The target is a Bacteroides protein of the DUF2023 family, possibly a single domain of it. Its binding site consists of an exposed strand edge and the helices and loops around it.

Target sequence: MGNGGNIPGEVKIFMNHLYEFKKGVRNMVLYTVKREHEGFMTQRLENQDISYIIQEVGETKINLFFGKPECLEAIRHMILRPLNQLTPEEDFILGAMLGYDICQQCKRYCGKRRA

Starting nanobody sequence: QVQLQESGGGLVQPGGSLRLSCAASGFISSIADQSWVRQAPGEGREWVSTINDDGSTTYYADSVEGRFTIARDNVKNTLYLLMDSLKSDDTAVYYCARLERISPRNLRVYWGQGTQVTVSS

All structures and outcomes here come from computation, not from experiment. Residues are numbered sequentially along each chain, not by an antibody scheme.

In the starting complex, the nanobody's CDR3 runs along the target strand, where its Leu107 and Val109 pair backbone to backbone with target Tyr52 and Ile54. Binder Arg105 and Arg108 reach nearby acidic residues. CDR1 and the framework cover a second patch, from target Arg76 to Gln85.

With serine 35 changed to isoleucine in CDR1, the binder is predicted to hold the target more loosely. The serine packs against target Leu80 and hydrogen-bonds to its backbone. Isoleucine is bulkier and lacks the hydroxyl, either of which may matter, but the variant yields no reliable pose to inspect. The starting design remains the current lead.

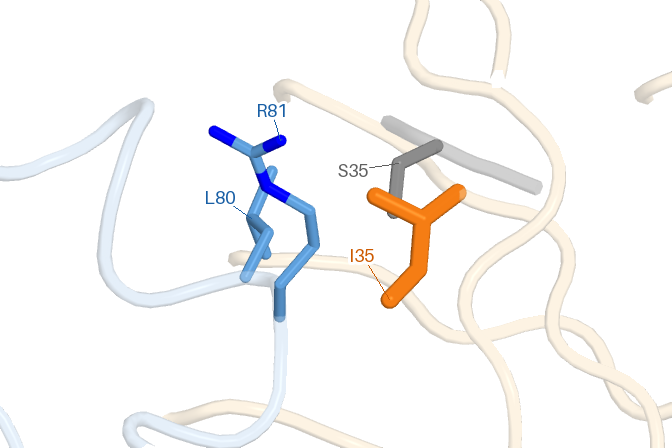
Serine 35 to isoleucine beside target Leu80 and Arg81, with the old side chain gray, the new one orange and target residues blue. Only one of the repeated predictions is pictured each time, with dashes for its possible hydrogen bonds; a bond that most other predictions lack is treated as absent in the text.

Introduced into CDR3, leucine 107 to lysine improves predicted binding and is carried forward. Both residues pair with the backbone of target Tyr52 and Ile54 and rest against Ile53, so the local contacts do not explain the gain. Elsewhere, binder Asp33 acquires a hydrogen bond and packing with target His77.

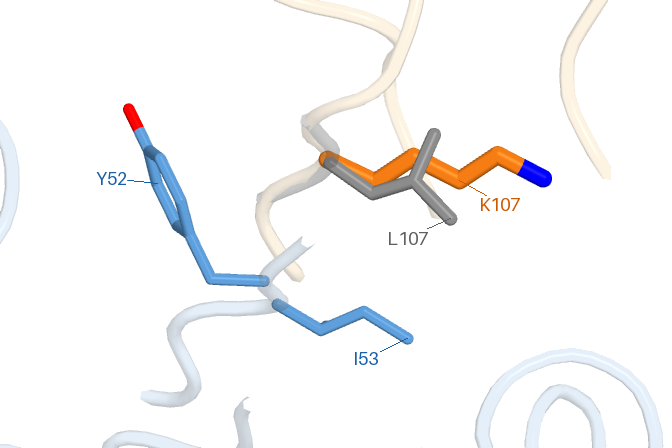
Leucine 107 to lysine, with target Tyr52 and Ile53.

The variant bearing asparagine 106 to glycine outperforms the current lead in the model and replaces it. The asparagine lies against target Tyr52 and hydrogen-bonds to its backbone, whereas glycine bonds through its own backbone to target Glu46. Binder Ser103 and the backbone of Arg105 also gain hydrogen bonds to Glu46, suggesting that removing the side chain lets the loop settle against this helix.

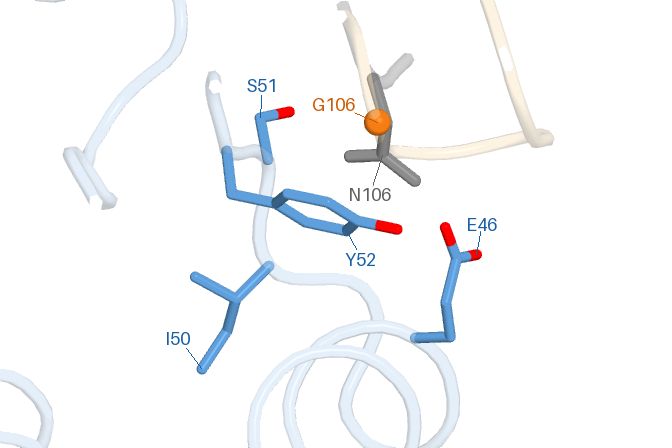
Asparagine 106 to glycine, with target Glu46, Ile50, Ser51 and Tyr52.

Together, glycine 106 to proline and arginine 108 to tyrosine greatly weaken predicted affinity, leaving no dependable pose. Proline restricts the backbone and has no amide hydrogen to offer target Glu46, while tyrosine cannot form the arginine's salt bridges with target Glu38 and Glu56. This variant cannot separate the effects.

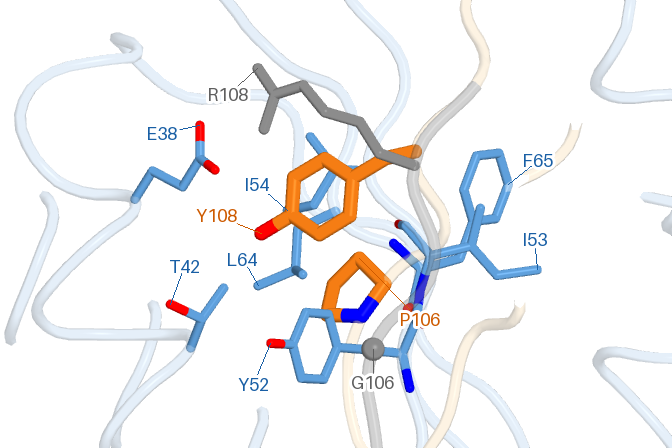
Glycine 106 to proline and arginine 108 to tyrosine, laid onto the earlier design's pose near target Glu38, Tyr52 and Ile54.

Pairing serine 30 to glycine with serine 103 to glycine makes the nanobody a better predicted binder, and both join the current lead. Position 30, in CDR1, has no lasting target contact before or after. Position 103 gives up hydrogen bonds to target Glu46 and Tyr52, while neighboring binder Pro104 comes to rest on Glu46 and binder Asp33 loses its salt bridge to target Arg76. A more pliable CDR3 may fit better, although neither substitution can be credited alone.

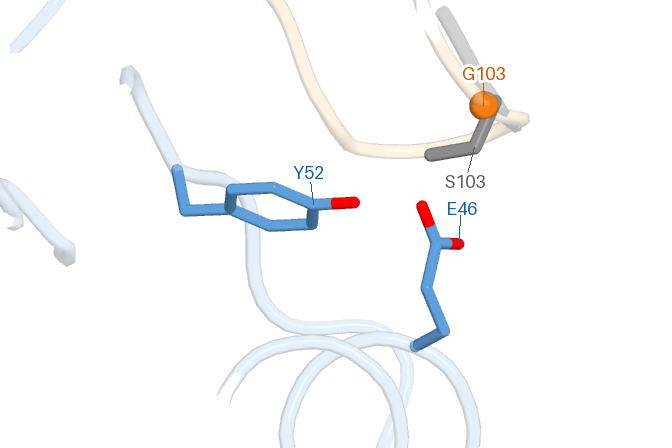
Serine 103 to glycine, with target Glu46 and Tyr52.

With arginine 108 changed to methionine, the binder is expected to bind far more loosely. The arginine lies across target Ile54 and pairs with Glu38 and Glu56, despite the like charge of target Arg35 nearby. The methionine variant cannot be placed with confidence, suggesting that a long, flexible side chain is not enough here.

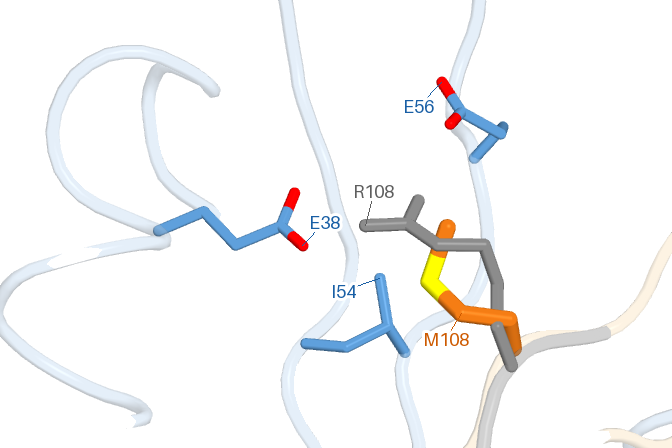
Arginine 108 to methionine, laid onto the earlier design's pose beside target Glu38, Ile54 and Glu56.

Introduced together, arginine 105 to glutamine and glycine 106 to isoleucine impair predicted binding. Glutamine keeps the backbone pairing with target Tyr52, but trades the salt bridge to Asp49 and broad packing for a hydrogen bond and packing with Ser51. Isoleucine touches target Glu46 and Tyr52 without the glycine's hydrogen bond. Either loss could account for the result.

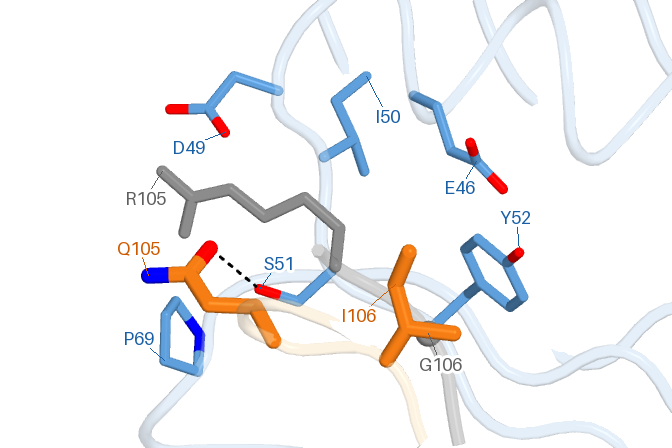
Arginine 105 to glutamine and glycine 106 to isoleucine, with target Glu46, Asp49, Ser51 and Tyr52.

The variant bearing proline 104 to alanine and arginine 108 to tyrosine is computed to underperform the current lead. Alanine replaces the proline's packing against target Glu46 with a backbone hydrogen bond. Tyrosine stays on target Ile54 and hydrogen-bonds to Glu56, but the salt bridges disappear. Their loss is a plausible cost, though the alanine's share is unknown.

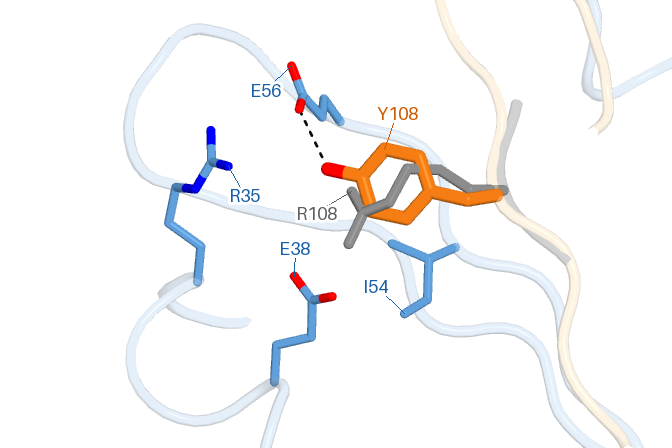
Arginine 108 to tyrosine, with target Arg35, Glu38, Ile54 and Glu56.

In CDR2, tyrosine 59 to glutamine leaves predicted affinity about as it is and is not retained. The tyrosine only grazes target Arg76, whereas glutamine hydrogen-bonds to Arg76 and His77. Binder Thr50 meanwhile stops packing against His77. New hydrogen bonds can bring little net benefit, perhaps because they replace bonds to water.

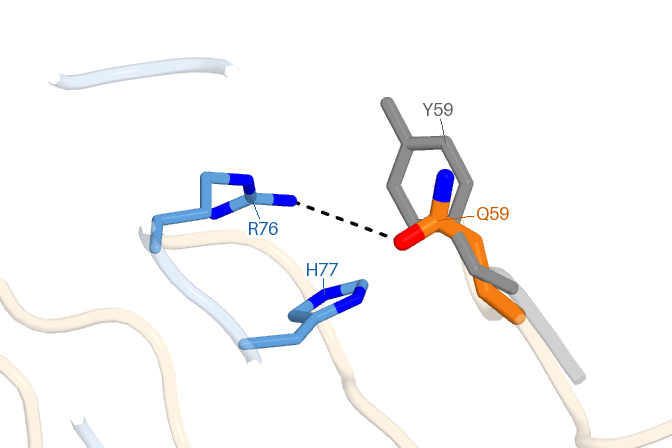
Tyrosine 59 to glutamine, with target Arg76 and His77.

Changing glycine 106 to lysine makes the nanobody bind worse in the model. Lysine forms a salt bridge with target Glu38 and leans on Tyr52, but the backbone bond to Glu46 is lost, as are framework contacts with target His77 and Arg81. The added charge pair apparently does not repay the altered fit.

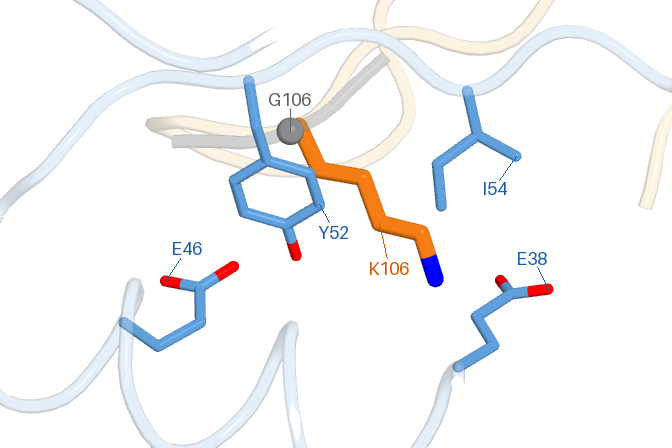
Glycine 106 to lysine, with target Glu38, Glu46, Tyr52 and Ile54.

With lysine 107 returned to leucine, the binder is predicted to hold the target less tightly. Backbone pairing with target Tyr52 and Ile54 persists, and leucine adds packing against Ile53 that the current lead lacks. Farther away, binder Trp47 and Thr50 lose their hold on target His77. Lysine is again preferred, without a clear local explanation.

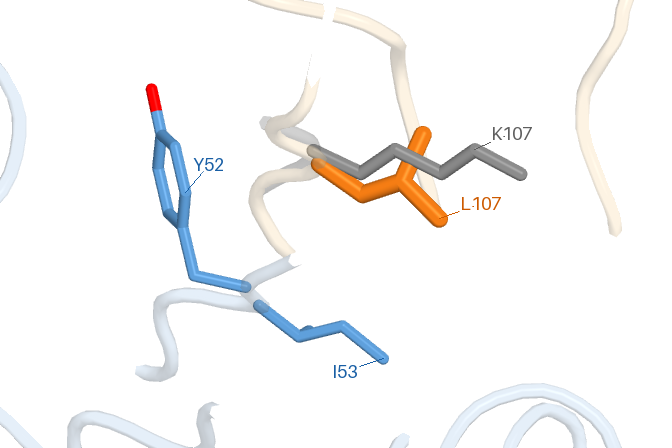
Lysine 107 to leucine, with target Tyr52 and Ile53.

Introduced into the current lead, arginine 108 to serine impairs computed binding. Serine makes no persistent target contact and is probably too short to reach target Glu38 and Glu56 or to cover Ile54. New contacts from binder Ser35 and Leu99 to target Leu80 do not make up the difference.

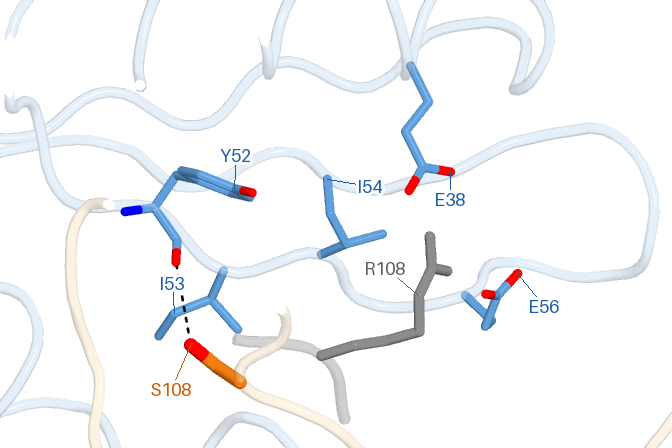
Arginine 108 to serine, with target Glu38, Ile54 and Glu56.

The variant bearing glycine 103 to serine and glycine 106 to asparagine is predicted to fall short of the current lead. Both restore starting residues. The serine finds no stable partner, and the asparagine returns to target Tyr52 at the expense of the backbone bond to Glu46. This agrees with a preference for glycine at 106, though the serine may contribute.

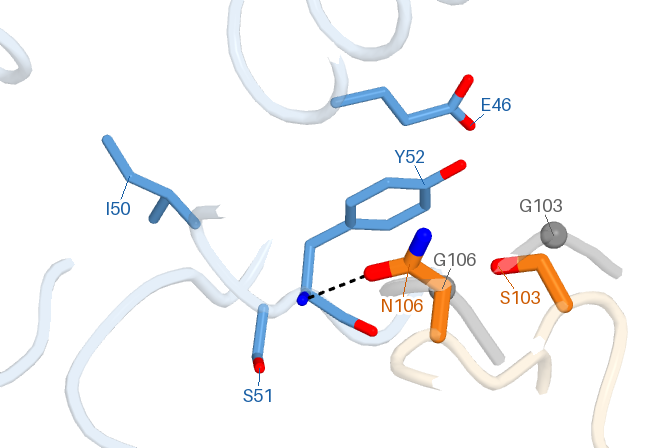
Glycine 103 to serine and glycine 106 to asparagine, with target Glu46, Ile50, Ser51 and Tyr52.

On its own, arginine 108 to tyrosine weakens predicted affinity. The ring lies against target Ile54 and Glu56 and hydrogen-bonds to the latter, which seems a poor exchange for the salt bridges. The penalty is milder than when proline 106 accompanies it, hinting that proline adds a cost, although that variant comes from an earlier lead.

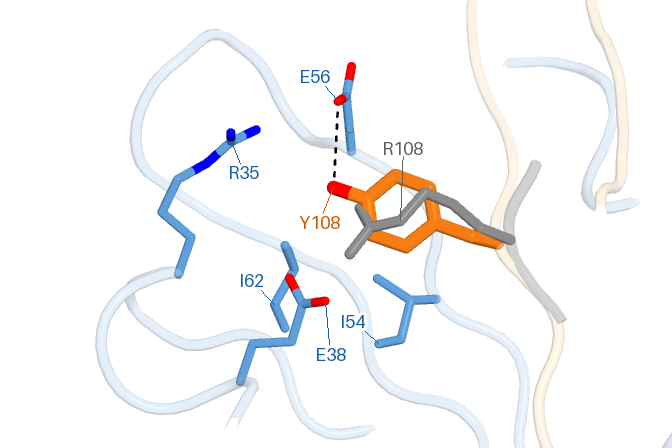
Arginine 108 to tyrosine, with target Arg35, Glu38, Ile54, Glu56 and Ile62.

In CDR1, aspartate 33 to isoleucine makes the nanobody a worse predicted binder. In the current lead the aspartate only brushes target Arg76, while isoleucine packs against Arg76, His77 and Leu80. However, binder Arg45 loses contact with target Arg81, and binder Trp47 shifts from His77 to Arg81. The nonpolar side chain may unsettle the framework, or suit this basic patch less well than an acid does.

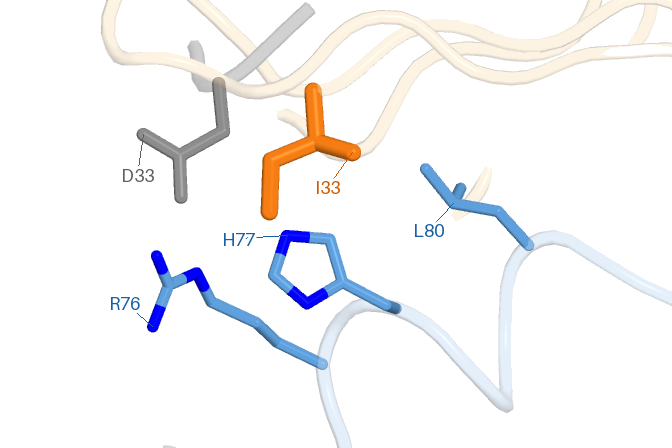
Aspartate 33 to isoleucine, with target Arg76, His77 and Leu80.

With arginine 108 changed to phenylalanine, modelled binding is far looser and no trustworthy pose emerges. Phenylalanine offers target Glu38 and Glu56 neither a charge nor a hydroxyl. Like methionine, it probably places nonpolar bulk beside carboxylates, which may be why both fare worse than serine or tyrosine alone.

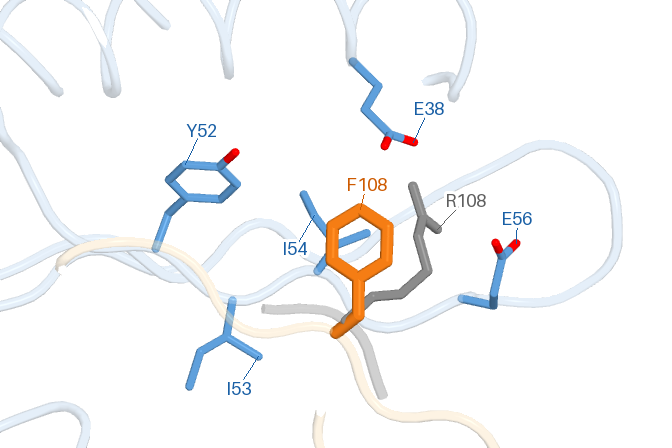
Arginine 108 to phenylalanine, laid onto the earlier design's pose near target Glu38, Ile54 and Glu56.

The best design of the series combines serine 30 to glycine, serine 103 to glycine, asparagine 106 to glycine and leucine 107 to lysine. It is predicted to bind far better than the start, and its interface is modelled with confidence.

Final sequence: QVQLQESGGGLVQPGGSLRLSCAASGFISGIADQSWVRQAPGEGREWVSTINDDGSTTYYADSVEGRFTIARDNVKNTLYLLMDSLKSDDTAVYYCARLERIGPRGKRVYWGQGTQVTVSS

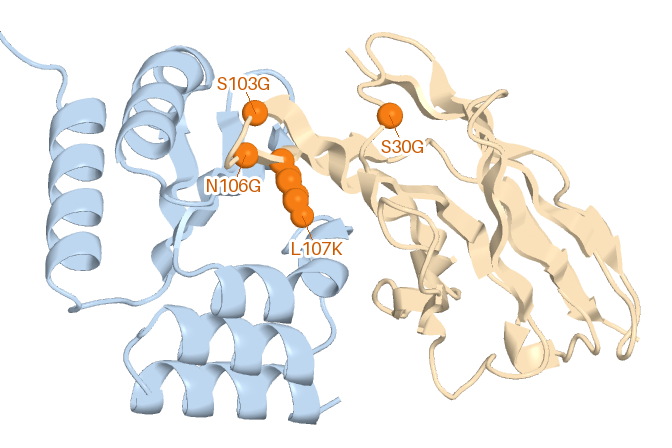
The whole final complex, with the target pale blue, the binder pale orange and the side chains that differ from the start as orange spheres.

Against this target, the predictions favor a CDR3 that pairs with the strand edge at Tyr52 and Ile54 through the backbone of binder positions 107 and 109, with lysine preferred to leucine at 107. Arginine at 108 is the clearest side-chain preference, matching target Glu38 and Glu56 while covering Ile54. Glycine suits 106, where the backbone meets target Glu46. Binder Arg105, paired with target Asp49, and the glycines at 30 and 103 belong to the favored design, though none is tested alone.

On the second patch, the favored design sets binder Trp47 and Thr50 against target His77, binder Arg45 along target Arg81, Pro82 and Gln85, and the nonpolar binder residues Ala97, Val109 and Trp111 around target Leu80. The predictions disfavor isoleucine at 33 or 35, the larger residues tried at 106, and loss of the charge at 108, above all to a nonpolar side chain. They also caution against judging a substitution by the contacts it adds, since these can come with losses elsewhere in the interface.